Substitutions in a minibinder against a Novosphingobium PilZ domain-containing protein

The target is a PilZ domain-containing protein from Novosphingobium.

Target sequence: MTTGRRGNGRLHVRLPARLVTHTATRQVVLSDLSCNGARVLMHEPLAIGCEVVLEWDRFDAFGTVVWCHADRSGIAFIDPVEKAVLIATRALDDRARLPQDRELVRQVAKRWVEGSARL

Starting binder sequence: DEEILAEIREYERYRRLLRDIIRRLRAQSGDGELSDETRRVIRLLRRIIRRFDPRIEELKAELQ

Here is the predicted structure of the unmutated complex.
């Protein structure tokens, strides 16, 4: 944990992602990523201390939920992600900002936020 | 040394947890074919477990 846990930067992104838990897989939006953790947007928060695998594109990270506030949750990684993963994730987010890809990501995030209002 | 031992215990606990999840996923499918999603999740969990093993060995070497 001491090796590679140091965060050198934080990406602000908006990418579709999944949280895999003991009981279920949830669709979420990855909104921030660093070597040591992530922030996700999700409709129903998970309990603090819950073990999760965060999965986005071809990458994954294992960690625990360390805070939640409204529809936002923070995940601390057990094993820090490499800087190469951050660089690749930046490139994914840049491509997602193209009109067609950006609209898809916005629709996923919008559906998550609006889902609770419809029910 | 206490910090190193605690870190080893955490990785070992998480490895056991992930192996248990895989076991449950296989059992829930019965004797039939695993769904594509279940197979994908099992592959994901196995990949994460494989990353834990060398980390545990490195930590044990530091302890000695």
């Amino acid at each position: 944990m001491t090796t590679g846990r140091r965060g050198n930067g934080r990406l602000h992104v908006r990418l579709p992602a999944r949280l895999v838990t003991h009981t279920a897989t949830r669709q979420v939006v990855l909104s921030d990523l660093s070597c040591n953790g992530a922030r996700v947007l999700m409709h129903e928060p998970l309990a603090i201390g819950c073990e999760v695998v965060l999965e986005w594109d071809r990458f994954d990270a294992f960690g625990t939920v360390v805070w939640c506030h409204a529809d936002r949750s923070g995940i601390a990684f057990i094993d820090p992600v490499e800087k190469a993963v951050l660089i690749a994730t930046r490139a994914l987010d840049d491509r997602a900002r193209l009109p067609q890809d950006r609209e898809l990501v916005r629709q996923v995030a919008k559906r998550w936020v609006e889902g609770s209002a419809r029910l | 040394d206490e910090e190193i031992l605690a870190e080893i215990r955490e990785y070992e606990r998480y490895r056991r947890l992930l192996r248990d999840i895989i076991r449950r996923l296989r059992a829930q499918s019965g004797d039939g074919e695993l769904s594509d999603e279940t197979r994908r999740v099992i592959r994901l969990l196995r990949r994460i477990i494989r990353r834990f093993d060398p980390r545990i060995e490195e930590l044990k070497a530091e302890l000695q």

All structures here are predicted, and every outcome is computed from them rather than measured.

1. The first mutant carries E37Y and is predicted to be strongly damaging relative to the starting design, which serves as the reference. Binder E37, on helix 2, forms a salt bridge with target R18. Tyrosine replaces the negative charge with a bulky neutral ring. The mutant cannot be placed reliably on the target, so loss of the charge pair is only a likely cause.

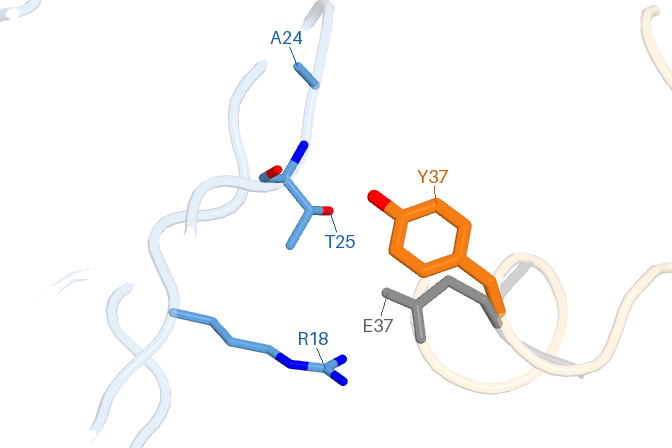
E37Y laid onto the reference pose, with the old side chain in gray, the new one in orange and target R18, A24 and T25 in blue. Each close-up shows one of several predicted models, with close polar atoms joined by dashes; a bond that most other predictions lack is treated as absent in the text.

2. F52L is predicted to be severely damaging. In the reference, binder F52 on helix 2 rests against target F62. Leucine is still hydrophobic, but it is smaller and has no flat aromatic face. Its contacts are uncertain because the mutant has no dependable binding pose, although the result suggests that hydrophobicity alone is not enough here. F52 stays.

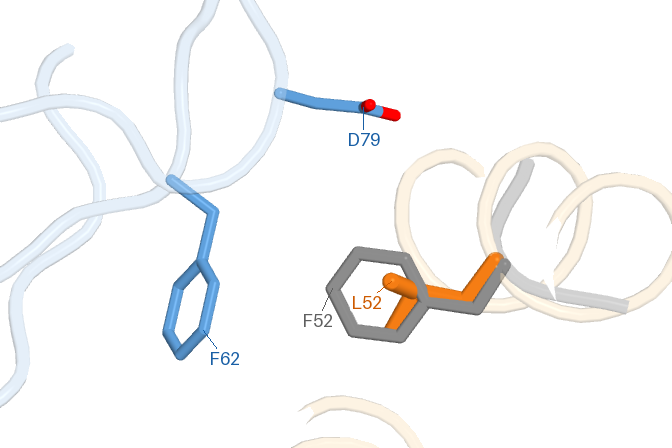
F52L overlaid on the reference pose, beside target F62 and D79.

3. The substitution E37T is predicted to be damaging and is not kept. Threonine is short and neutral, so it cannot reproduce the salt bridge to target R18, and the placement of the binder is again uncertain. Since a small and a large neutral residue both fare worse than glutamate, the charge is probably what matters at this position.

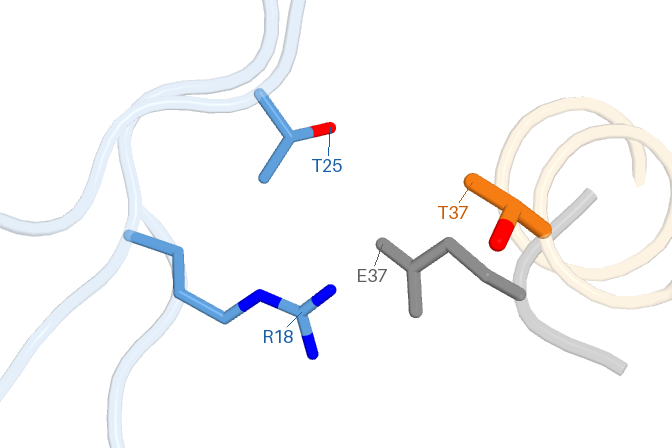
E37T with target R18 and T25.

4. L44F, on helix 2, is predicted to be highly damaging. Binder L44 lies against target V53, E55 and D60, where it can meet both the valine and the carbon portions of the acidic side chains. A rigid phenyl ring may be too large for that space, but there is no trustworthy model of the mutant complex to confirm this. The reference is unchanged.

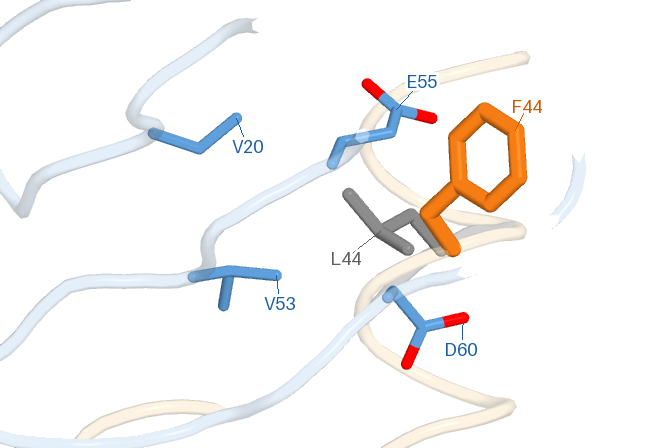
L44F superimposed on the reference pose, among target V20, V53, E55 and D60.

5. For F52S, the predicted effect is strongly damaging, and the starting design remains the reference. A small polar serine offers little to replace the ring that meets target F62, and the prediction settles on no clear pose. Together with F52L, this points to a need for a broad nonpolar surface, perhaps specifically an aromatic one, at binder position 52.

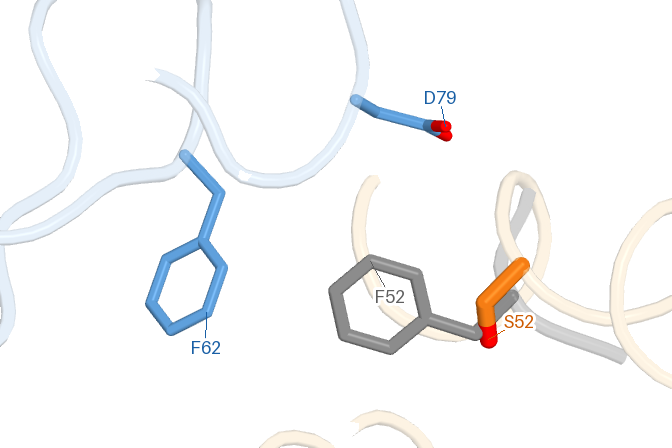
F52S laid onto the reference pose, near target F62 and D79.

6. I48V is predicted to be strongly advantageous. Binder I48, on helix 2, contacts target V53 and F62, and valine keeps the same partners, so the contacts alone do not explain the gain. Valine is branched like isoleucine but has one carbon fewer, which may let the helix sit more comfortably on this hydrophobic patch. This mutant becomes the reference.

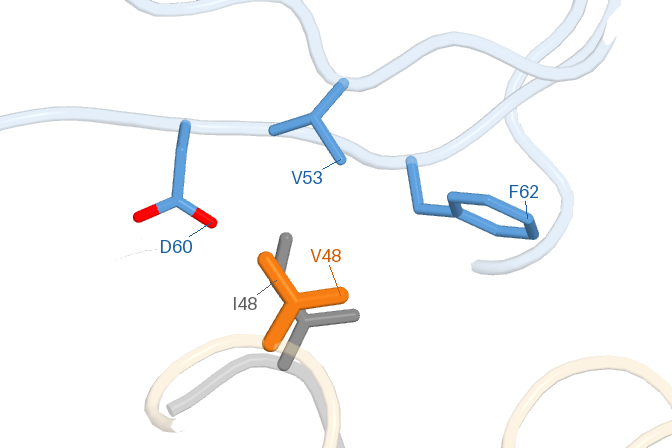
I48V with target V53, D60 and F62.

7. On helix 1, L17H is predicted to be damaging. Binder L17 leans on target E51, whereas histidine makes a hydrogen bond to it instead. A new hydrogen bond need not be a net gain, because both partners must give up interactions with water. Here it apparently fails to repay the lost nonpolar packing, and the substitution is dropped.

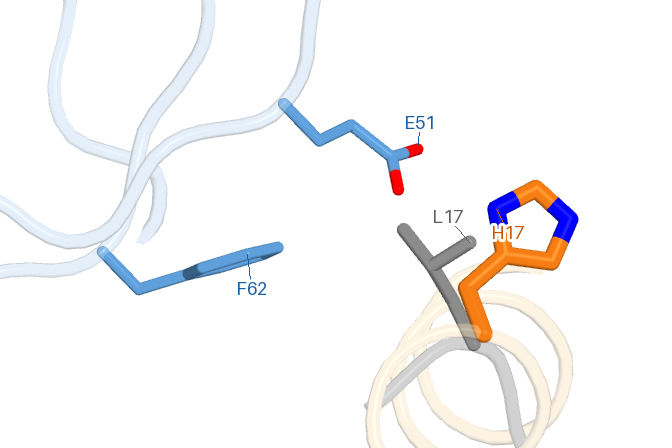
L17H beside target E51 and F62.

8. E3R is predicted to be tolerated, with essentially no change from the reference. Binder position 3 lies near the start of helix 1, and neither glutamate nor arginine makes a lasting contact with the target. That probably explains why even a charge reversal has so little effect. The reference keeps E3.

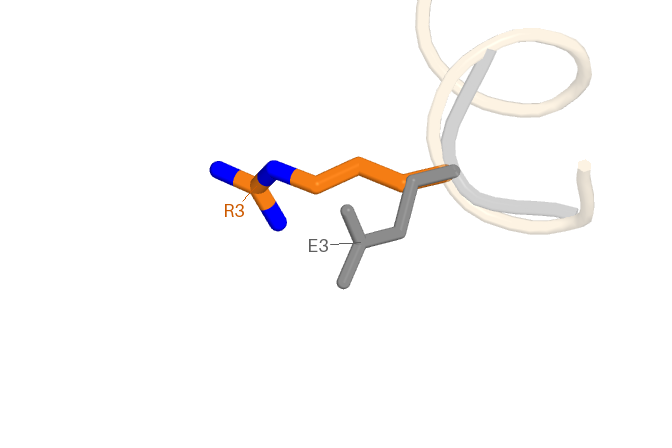
E3R with the old binder laid onto the new pose and no target residue near enough to draw.

9. The L17F substitution is predicted to be advantageous. Where leucine touches only target E51, phenylalanine keeps that contact and also reaches target H22 and F62. The ring plausibly helps by covering more of the target surface, including these aromatic neighbours, without burying polar atoms of its own. L17F joins I48V in the new reference.

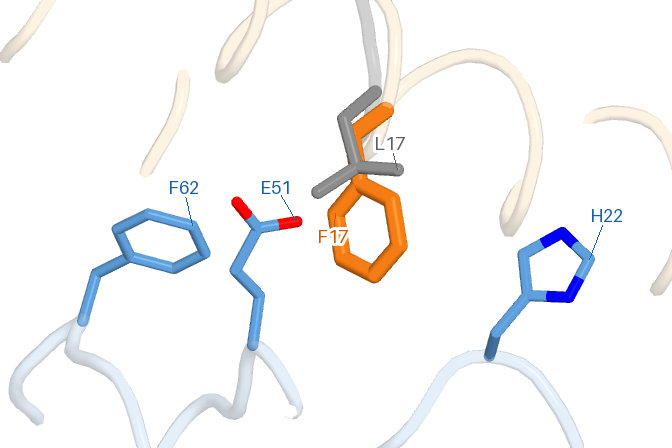
L17F among target H22, E51 and F62.

10. R24I is predicted to be damaging. In the current reference, binder R24 on helix 1 both lies against target H22 and forms a hydrogen bond with it. Isoleucine retains the packing, but its side chain cannot donate a hydrogen bond. A short, branched, nonpolar residue seems to suit this spot less well than a long polar one, and R24 is retained.

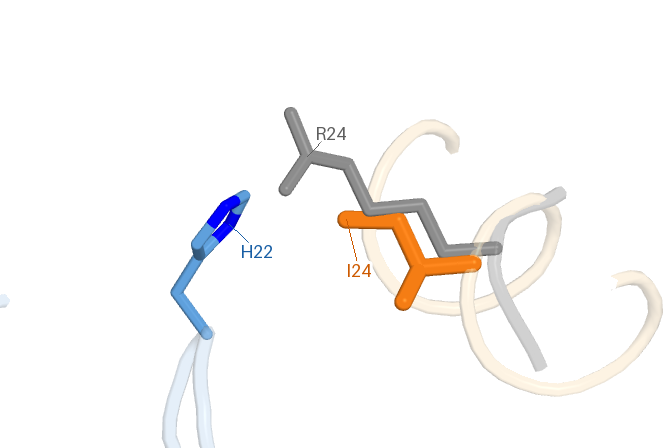
R24I next to target H22.

11. At the same position, R24K is predicted to be tolerated. Lysine only grazes target H22 and lacks the hydrogen bond, yet the mutant is about level with the reference. Loss of that bond is therefore unlikely to explain R24I by itself. What lysine and arginine share, a positive charge on a long flexible chain, may matter more. The reference keeps arginine.

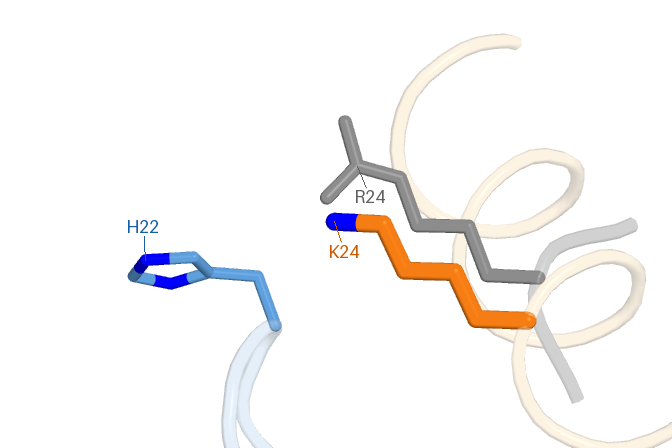
R24K next to target H22.

12. F17Y is predicted to be tolerated, with no clear gain or loss. Tyrosine preserves the ring contacts with target H22, E51 and F62, and adds hydrogen bonding to the target backbone at H22 and E51. The cost of removing water from the hydroxyl may cancel that benefit. The six-membered ring appears to be the useful feature, and F17 stays.

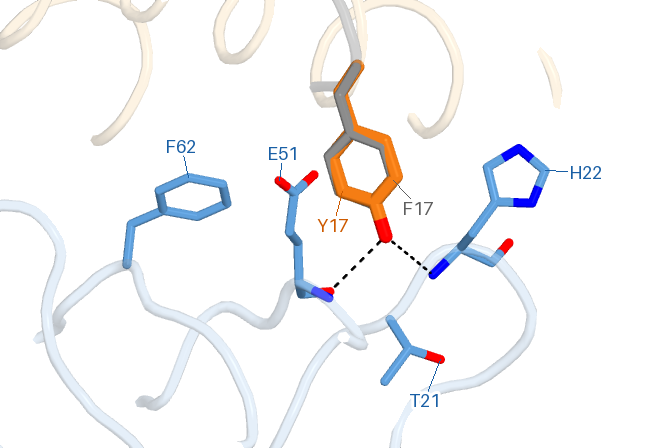
F17Y with target T21, H22, E51 and F62.

13. R51N, on helix 2, is predicted to be severely damaging. Binder R51 forms a salt bridge with target D60, while the shorter, uncharged asparagine makes no persistent contact with the target. Polarity alone does not appear to replace the reach and charge of arginine. The substitution is not carried forward.

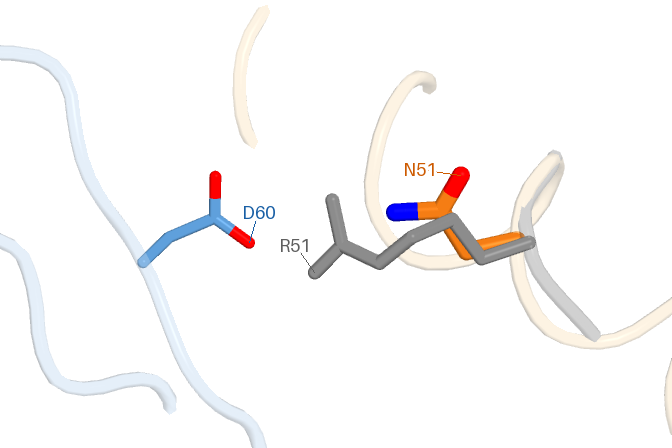
R51N and target D60.

14. The predicted effect of F17R is strongly damaging. Arginine touches target E51 and forms a salt bridge with it, but gives up the contacts with target H22 and F62. Elsewhere, binder R13 loses its own salt bridge to E51, and binder L44 gains contact with target V20. The new arginine thus seems to displace an existing charge partner while sacrificing aromatic packing. F17 is kept.

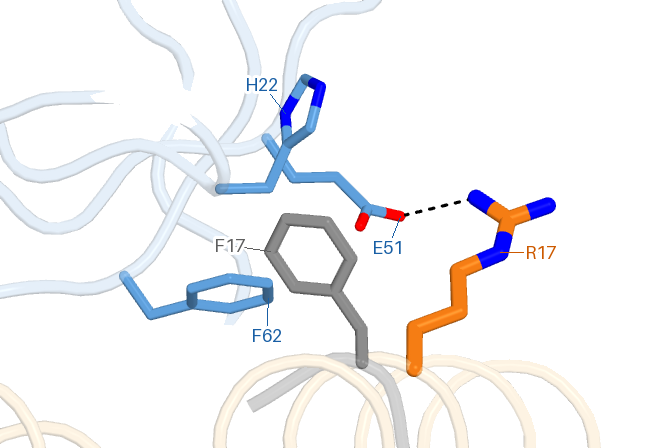
F17R among target H22, E51 and F62.

15. V41T is predicted to be advantageous. Binder V41, on helix 2, sits against target V20. Threonine has nearly the same shape, with a hydroxyl in place of a methyl group, and it holds that contact while adding a hydrogen bond to target R18. The gain probably comes from adding a polar interaction with the packing left intact. V41T enters the reference alongside I48V and L17F.

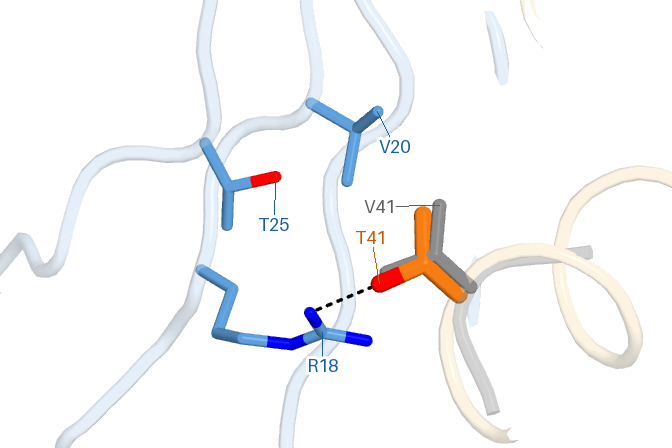
V41T with target R18, V20 and T25.

16. R13E, on helix 1, is predicted to be highly damaging. The salt bridge from binder R13 to target E51 disappears, and glutamate finds no stable partner, plausibly because the like charges repel. Binder L45 on the other helix also loses contact with target V53, which suggests that the disturbance spreads across the interface. R13 remains.

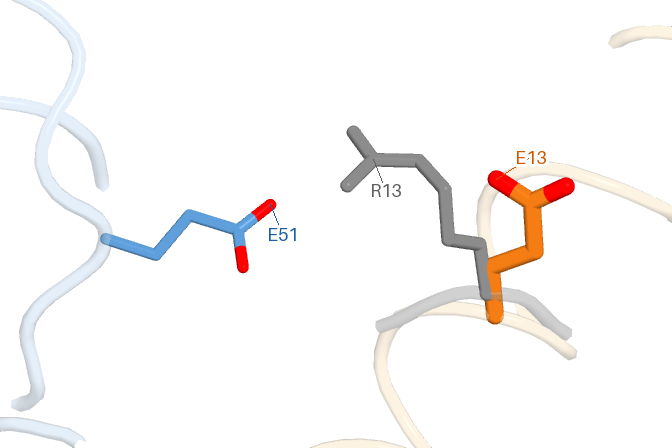
R13E and target E51.

17. D20S is predicted to be tolerated. Neither aspartate nor serine at this position on binder helix 1 engages the target consistently. Nearby binder R24 picks up a contact with target T23, but that brings no appreciable improvement, and the reference keeps D20.

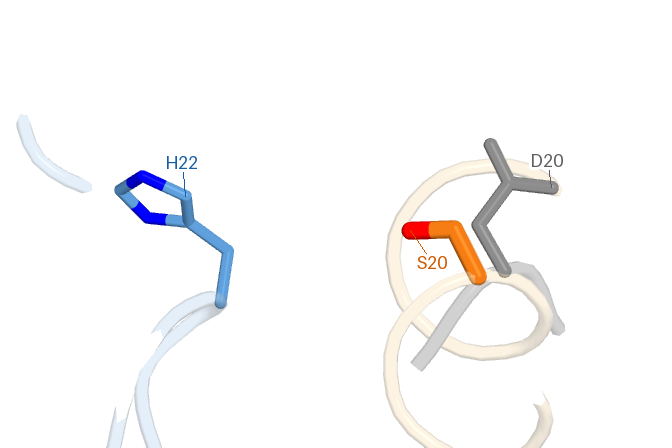
D20S near target H22.

18. L44N is predicted to be strongly damaging and is not adopted. Asparagine touches and hydrogen-bonds to target E55 but loses leucine's contacts with target V53 and D60, and binder V48 also comes away from V53. On helix 1, binder I21 gains contact with target T21, while binder R24 bonds to the T21 backbone and touches target T23. These additions apparently cannot offset the loosened hydrophobic centre. With L44F, the result suggests that position 44 needs both nonpolar character and moderate size.

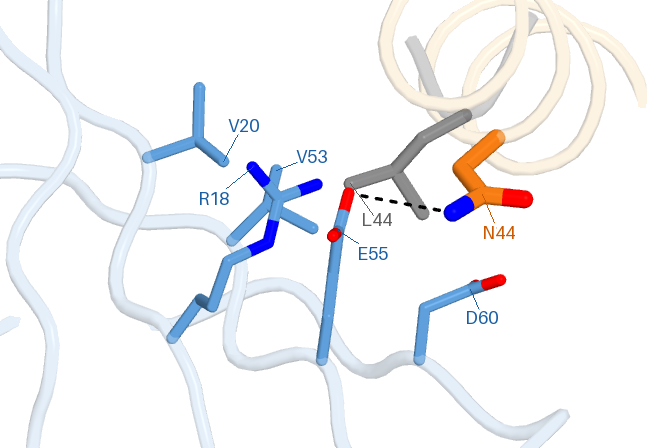
L44N among target R18, V20, V53, E55 and D60.

The best design overall is mutant 15, which combines I48V, L17F and V41T. It is predicted to bind far better than the starting design, and its interface is modelled with confidence.

Final binder sequence: DEEILAEIREYERYRRFLRDIIRRLRAQSGDGELSDETRRTIRLLRRVIRRFDPRIEELKAELQ

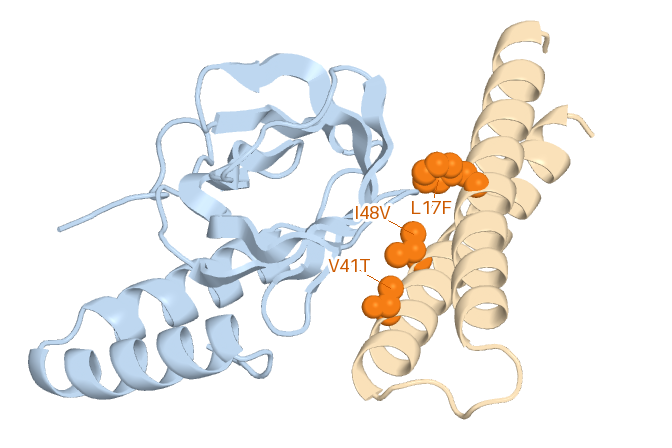
The whole final complex, with the target in pale blue, the binder in pale orange and the side chains that differ from the start as orange spheres.

The predictions favor a binder that covers target V53 and F62 with carefully sized nonpolar side chains. On binder helix 2, that means leucine at 44, valine in preference to isoleucine at 48, and phenylalanine at 52. On helix 1, position 17 does best with phenylalanine or tyrosine spanning target H22, E51 and F62. Binder Y11, Y14, L18, I21 and L45 extend the modelled packing, although no substitution tests them.

Around this centre, the predictions favor complementary charges: binder R13 with target E51, binder R51 with target D60, and binder E37 with target R18. Threonine at binder position 41 also bonds to R18 while resting on target V20, and binder position 24 accepts arginine or lysine near target H22. Binder R40 pairs with target E55, and binder R47 with target E55 and D60, but their importance is untested. Binder positions 3 and 20 make no lasting contact and accept the substitutions tried.

The changes to avoid, by these predictions, are neutralizing or reversing the binder's paired charges, removing the ring at 52, placing a bulky ring or a polar amide at 44, and putting isoleucine at 24. Trading packing for a new hydrogen bond or salt bridge, as histidine or arginine does at 17, is also disfavored. A polar group is most promising where it can reach a partner while the existing packing stays in place.